Minibinder variants against a Mycobacteriales polyketide cyclase/dehydrase

This site on the Mycobacteriales polyketide cyclase/dehydrase posed a mixed chemical problem: a greasy, leucine-rich helical surface bordered by positively charged lysines and arginines. The binder was a 92-residue helical miniprotein. All complexes were modelled and all outcomes predicted from them; nothing was measured.

Target sequence: MIEMQQTVSTEASAVAVFDYLSDFTNAEQWDPNAVAVKTLSGDGRVGTRYRVESKFAGRTTTLDYELTDVEPHSLIRLRGEKKSITAVDTITVVEVGDRTEVTYAVAFDFHGALGLLEPLLRLAVRRLFTDGAEGLSRELSRLTH

Starting binder: GDEERREGVRRVVDRAEASVYRRSSSPAVRAFARAAADHLRRVVGTPGFDPQDDELVGMVAEAAPYILDIFAGSTPEQARRDLARIERAIRQ

Structure prediction before any mutation:
Amino acid sequence: MIEMQQTVSTEASAVAVFDYLSDFTNAEQWDPNAVAVKTLSGDGRVGTRYRVESKFAGRTTTLDYELTDVEPHSLIRLRGEKKSITAVDTITVVEVGDRTEVTYAVAFDFHGALGLLEPLLRLAVRRLFTDGAEGLSRELSRLTH
Amino acid sequence: GDEERREGVRRVVDRAEASVYRRSSSPAVRAFARAAADHLRRVVGTPGFDPQDDELVGMVAEAAPYILDIFAGSTPEQARRDLARIERAIRQ
């Protein structure tokens, strides 16, 4: 299992940040590796499903995510699963003083023989995650301006 | 057959490793490329690698040049860190 997280800070309110991030189609804007994110079904409540097309491990791949947890202004969790991969994305939003801290955590589990590539896949995931965190920081700073 | 599909993936790995050697004379970058390529070859040769699983075969064949190409431009310091990461992860 590959687990990583990054925390970024912004002057935007927790409400504004949460509202932006809870529409997961906005990941097209902040994640440079997200080619397309569109809603398959649902209205943003638990059970909403998204299709994410992303650049991963040298290819464009598609993974369907389900919104599994929503705590208003505080937490969003999504789970995507296919034969070879389970992915869990957790976004937490916390007010700290006059700023908002956002922690984006990912957990990837690569199943079957693909799991034998985990050492190499960890390096690829680290690159994608760093790019995503930089994009997230940039887009959240625009909410304050 | 099965062995032909495995050999096709091995050729992709071989070409990707050779490309790193052409682009860098750094011993650290070359050591990383060798370690990554050797691991990919090991995976292709395991019983768990199903050559009829198109998603798996495709993922390995595409990941090999991507991983090796990303790191072909690494500094010696970056290559040493990534080699240590691979070696540590393989031991786990």
């Amino acid at each position: 299992m590959i687990e990583m997280q990054q925390t970024v800070s912004t002057e935007a309110s927790a409400v504004a940040v949460f509202d932006y991030l809870s529409d997961f189609t906005n990941a097209e804007q902040w994640d440079p590796n997200a080619v397309a994110v569109k809603t398959l079904s649902g209205d943003g409540r638990v059970g909403t499903r998204y299709r994410v097309e992303s650049k991963f491990a040298g290819r464009t791949t598609t993974l369907d995510y389900e919104l599994t947890d929503v705590e208003p202004h505080s937490l969003i969790r999504l789970r995507g699963e296919k034969k070879s991969i389970t992915a869990v994305d957790t976004i937490t939003v916390v007010e700290v003083g006059d700023r908002t801290e956002v922690t984006y955590a990912v957990a990837f589990d690569f199943h079957g023989a693909l799991g034998l590539l985990e050492p190499l896949l960890r390096l690829a995931v680290r690159r994608l995650f760093t790019d995503g965190a930089e994009g997230l920081s940039r887009e959240l700073s625009r909410l304050t301006h | 057959g099965d062995e032909e599909r495995r050999e096709g993936v091995r050729r992709v790995v071989d070409r990707a490793e050779a490309s790193v050697y052409r682009r860098s004379s750094s011993p650290a970058v070359r050591a990383f490329a060798r370690a990554a390529a050797d691991h990919l070859r090991r995976v292709v040769g395991t019983p768990g690698f199903d050559p009829q699983d198109d998603e798996l075969v495709g993922m390995v064949a595409e990941a090999a040049p991507y991983i090796l190409d990303i790191f072909a431009g690494s500094t010696p310091e970056q290559a040493r860190r990534d080699l240590a990461r691979i070696e540590r992860a393989i031991r786990q």

Residues belong to the binder unless identified as the target's.

1. With G48E and S74M, recognition of the target was predicted to improve greatly over the start. Loop residue G48 had only grazed target A113, whereas glutamate lay against target A113 and L116, plausibly through its methylene groups. Position 74 lost its faint contact with target R127. Neither mutation was tested alone, and both were carried forward.

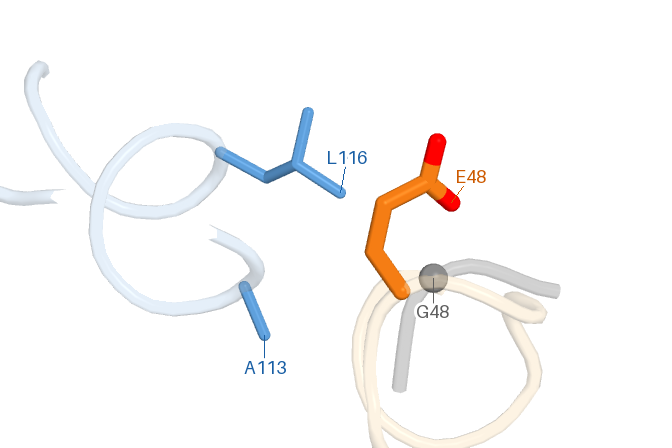
G48E beside target A113 and L116, with the old side chain gray, the new one orange and target residues blue. Dashes in these pictures mark polar contacts in a single prediction; some don't hold up in repeat predictions, and the text doesn't count them.

2. Next came E48W with A89M, which greatly worsened predicted binding relative to the best design so far. Tryptophan kept target L116 but let go of target A113, while M89 in helix 4 reached beyond target P119 to target R122. E55 also lost its salt bridge to target K82, which may have outweighed the added packing.

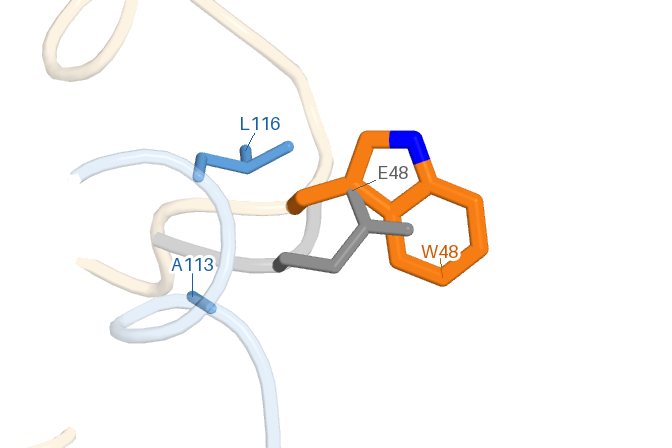
E48W with target A113 and L116.

3. Together, L40F, E62W, I70W and I86S were unfavorable for modelled binding. Positions 40 and 70 kept their partners. W62 reached target F56 but gave up the salt bridge to target R59, and the small, polar S86 largely withdrew from target L123. Either loss could have contributed.

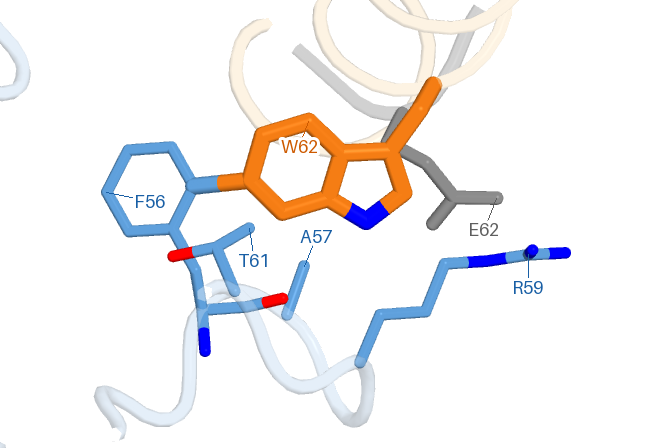
E62W with target F56, A57, R59 and T61.

4. The F32Y, E48K, A63G and F71Y variant was predicted to bind about as tightly as the best design so far, and was not kept. Y32 loosened against target L123, Y71 held on to it, and position 63 remained marginal. Lysine covered target A113 and L116 as glutamate had, suggesting that reach mattered more than charge at 48.

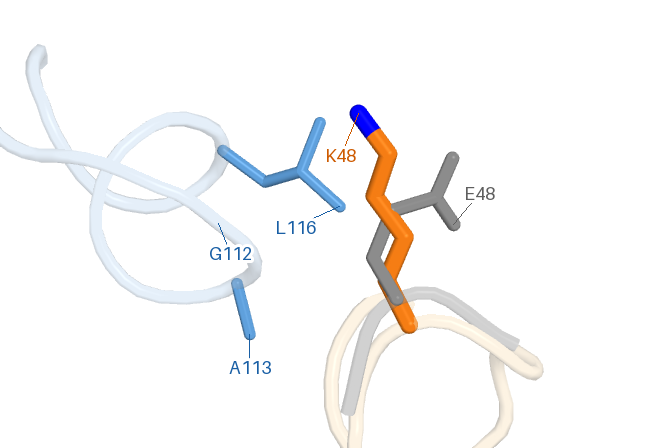
E48K with target G112, A113 and L116.

5. When Y66R was made, predicted recognition deteriorated sharply. The helix 3 tyrosine had spanned target A57 and A124. Arginine left the latter and settled against target F56, A57 and R59, bringing positive charges together. Repulsion and loss of the ring were the likely costs, and the bridge from E55 to target K82 also vanished.

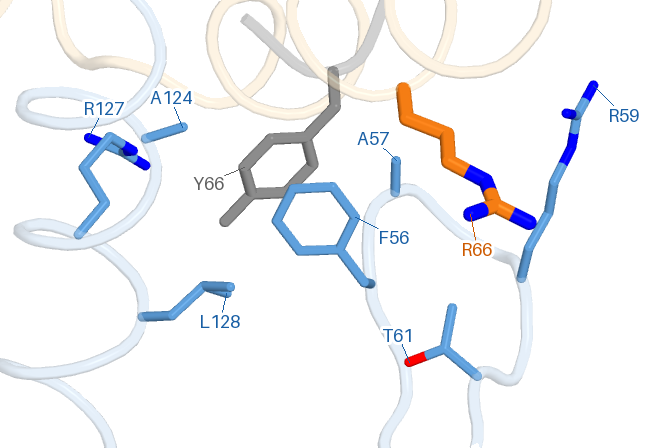
Y66R with target F56, A57, R59, A124 and R127.

6. D53E with I90W worsened computed binding. Loop residue D53 had formed a salt bridge with target K83, which the longer glutamate scarcely met, so geometry seemed to matter as well as charge. W90 added target L120 to an existing contact with target P119, without a net benefit.

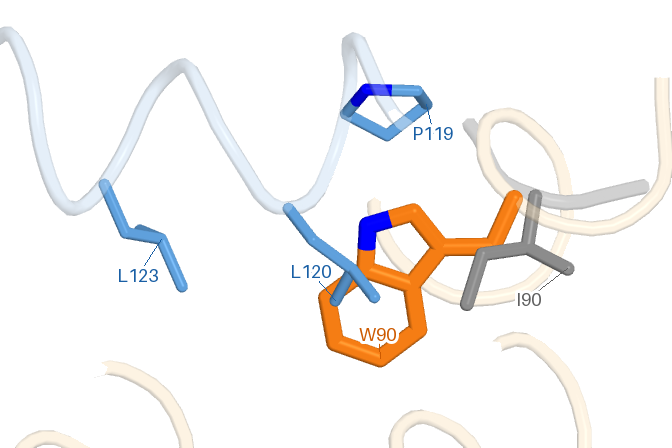
I90W with target P119, L120 and L123.

7. The set E48D, F49K, E55Y and E62R was strongly unfavorable for predicted binding. D48, K49 and R62 found no lasting partners, and Y55 rested on target G112 and A113. The binder shifted, and its salt bridges to target R59, K82 and K83 were gone. Removing acids opposite this basic edge probably contributed.

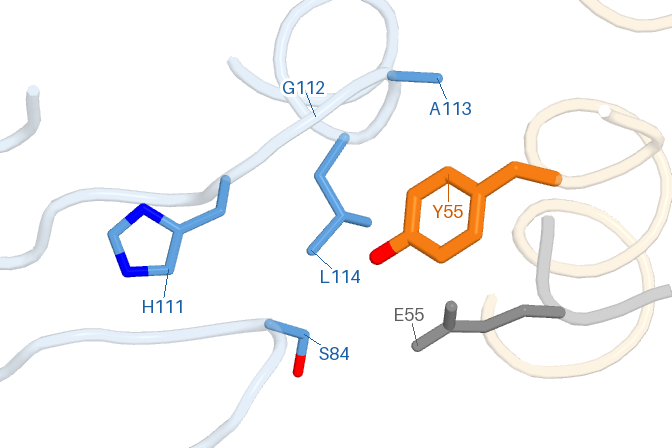
E55Y with target H111, G112, A113 and L114, the old binder laid onto the new pose.

8. The A36V, L40P, E48K and F49R variant was predicted to bind far less tightly than the best design so far. It could not be placed reliably on the target, so its new contacts were unknown. L40 had covered target L117 and L120, and proline there may have distorted helix 2, although the other mutations could share the blame.

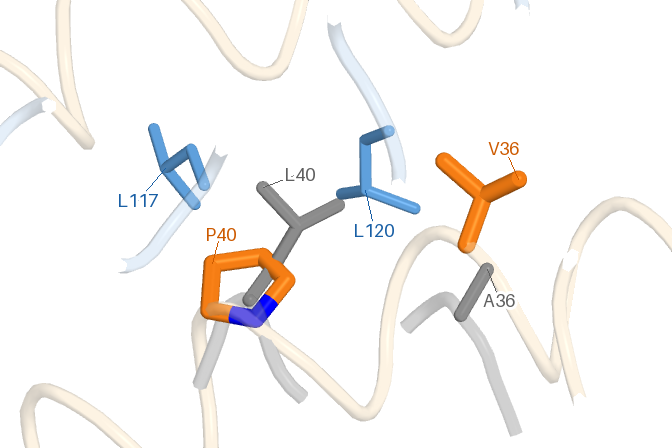
L40P and A36V with target L117 and L120.

9. With F32L, A36F, E62K and I70P, modelled recognition continued essentially unaltered, and the set was not kept. L32 released target L123 while F36 picked it up, a possible compensation. K62 touched target G58 and R59 without a salt bridge, and P70 retained target R127. The bridge from D53 to target K83 also disappeared.

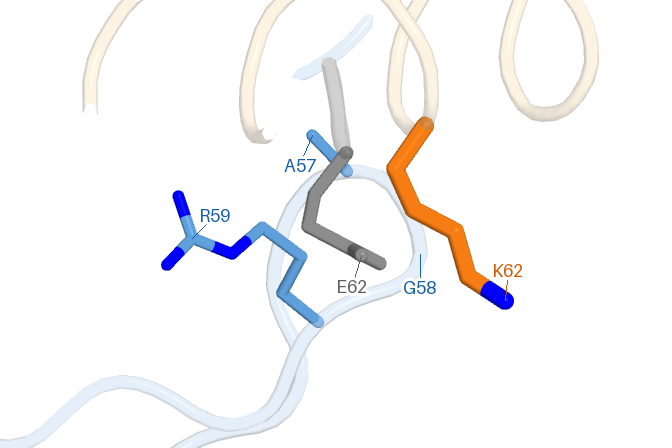
E62K with target A57, G58 and R59.

10. Pairing D53A with A63V greatly worsened predicted binding. No dependable complex emerged to explain why. Alanine removed the acid that had paired with target K83, and the branched valine may have crowded helix 3 near target A57.

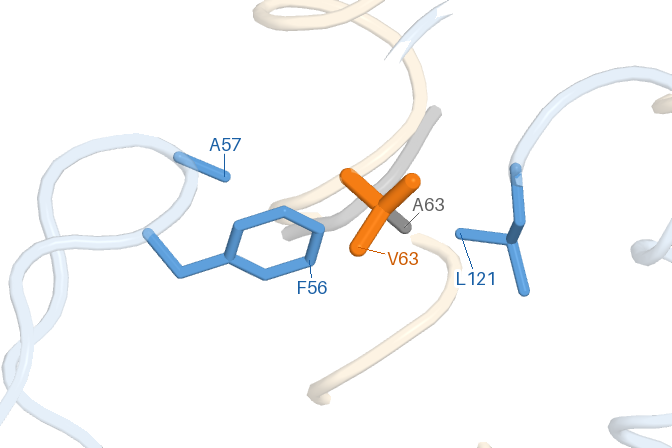
A63V with target F56, A57 and L121.

11. L40F alone was strongly favorable for predicted binding and was carried forward. Phenylalanine met target L117 and L120 just as leucine had, but its broader ring probably filled the space better. V43 gained target A113 and I67 gained target L121, while I86 left target L123. The setback in trial 3 therefore likely arose from the accompanying mutations.

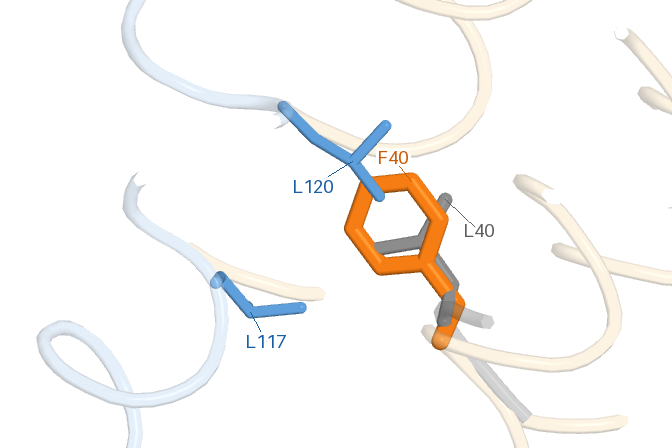
L40F with target L117 and L120.

12. The E55I variant was expected to bind less tightly than the best design so far. This helix 3 position exchanged its salt bridge with target K82 for a backbone hydrogen bond to target R59. Made alone, the mutation gave the clearest sign that an acid was useful here.

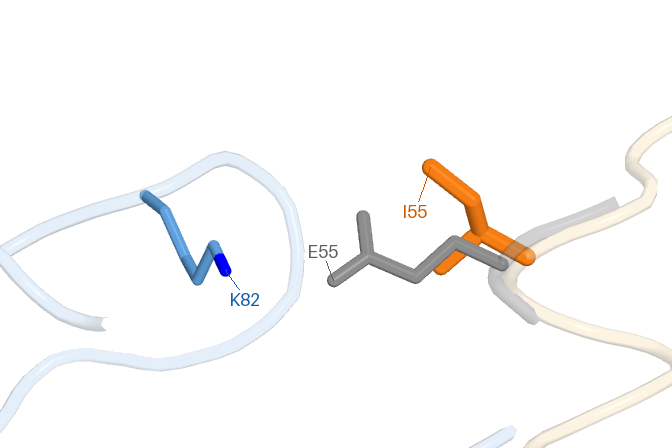
E55I with target K82.

13. Once V12T, E62S, I67V and F71I were made, predicted recognition improved, and all were carried forward. Glutamate 62 had by then merely leaned on target R59; serine kept that contact, added target G58 and hydrogen-bonded to the backbone of target A57. V67 kept target L120 but lost target L121, I71 stayed on target L123, and T12 made no lasting contact. The hydrogen bond was a plausible contributor, but was never isolated.

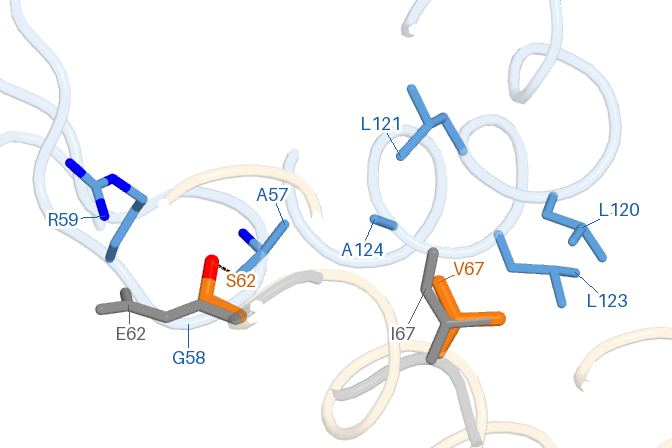
E62S and I67V with target A57, G58, R59, L120 and L121.

14. Y66F left computed binding about the same and was not adopted. Phenylalanine stayed against target A57 and G58 but lost target A124 and R127. Taken with Y66R, this suggested that the ring mattered more than its hydroxyl.

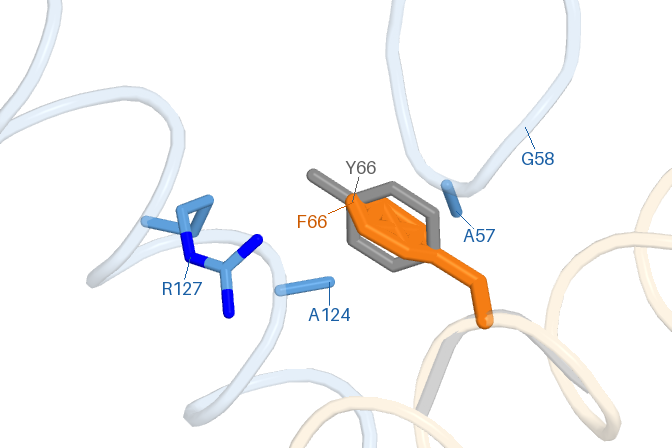
Y66F with target A57, G58, A124 and R127.

15. V67I with I86F was neutral for predicted binding and was set aside. I67 regained target L121, and F86 covered target P119 and L120 as isoleucine had. Extra hydrophobic bulk apparently added little here.

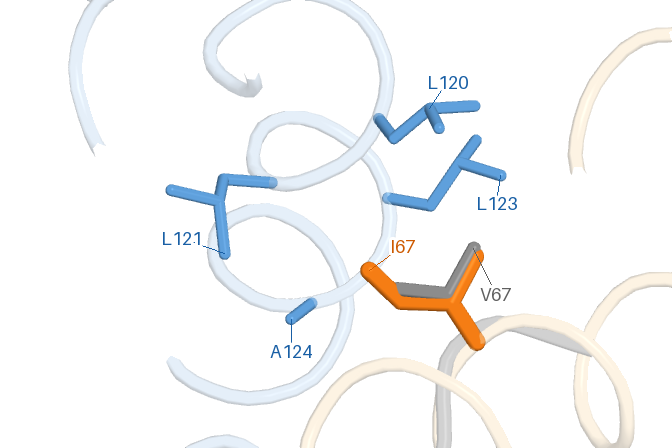
V67I with target L120, L121, L123 and A124.

16. The A36G, F49Y, V67A and D69N variant was predicted to bind about as tightly as the best design so far, and was not kept. G36 and A67 drew back from target L120, N69 gave up a salt bridge to target R127, and Y49 settled onto target A113. The contacts did not clearly explain why the losses cost so little.

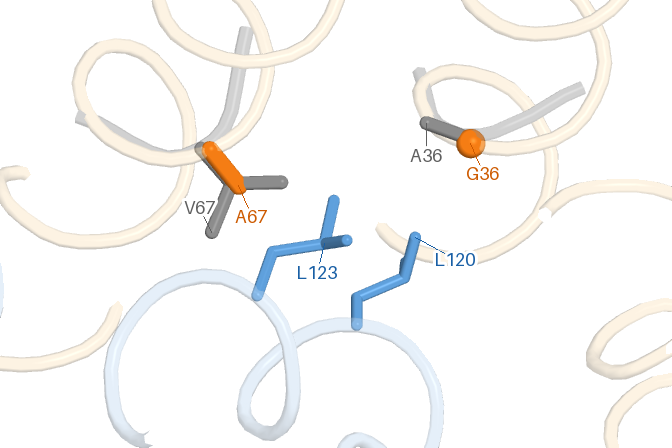
V67A and A36G with target L120 and L123.

The best design overall came from trial 13. It carried V12T, L40F, G48E, E62S, I67V, F71I and S74M, and was predicted to bind far better than the start.

Final binder: GDEERREGVRRTVDRAEASVYRRSSSPAVRAFARAAADHFRRVVGTPEFDPQDDELVGMVASAAPYVLDIIAGMTPEQARRDLARIERAIRQ

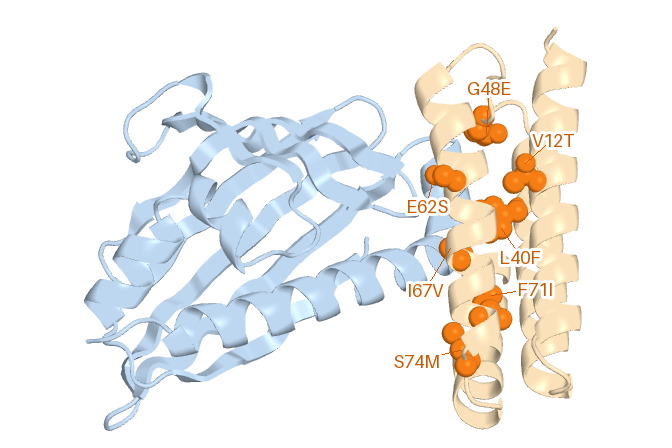
The final complex, with the target pale blue, the binder pale orange and side chains that differ from the start as orange spheres.

The predictions favored a hydrophobic face over the target's leucines, above all phenylalanine at 40 against target L117 and L120, with V43, L56, M59, V60, I70 and I86 extending that face. They also favored an aromatic ring at 66 and an acid at 55 facing target K82. Less certainly, because the mutations came in groups, they favored glutamate or lysine at 48, aspartate at 53 facing target K83, and serine at 62 beside the backbone of target A57. Position 67 tolerated aliphatic side chains of several sizes.

The predictions argued against arginine at 66, near target R59, and against a hydrophobic replacement for the acid at 55. Proline at 40, tryptophan or aspartate at 48, valine at 63 and serine at 86 appeared only in losing combinations, which made them suspect without establishing their individual costs.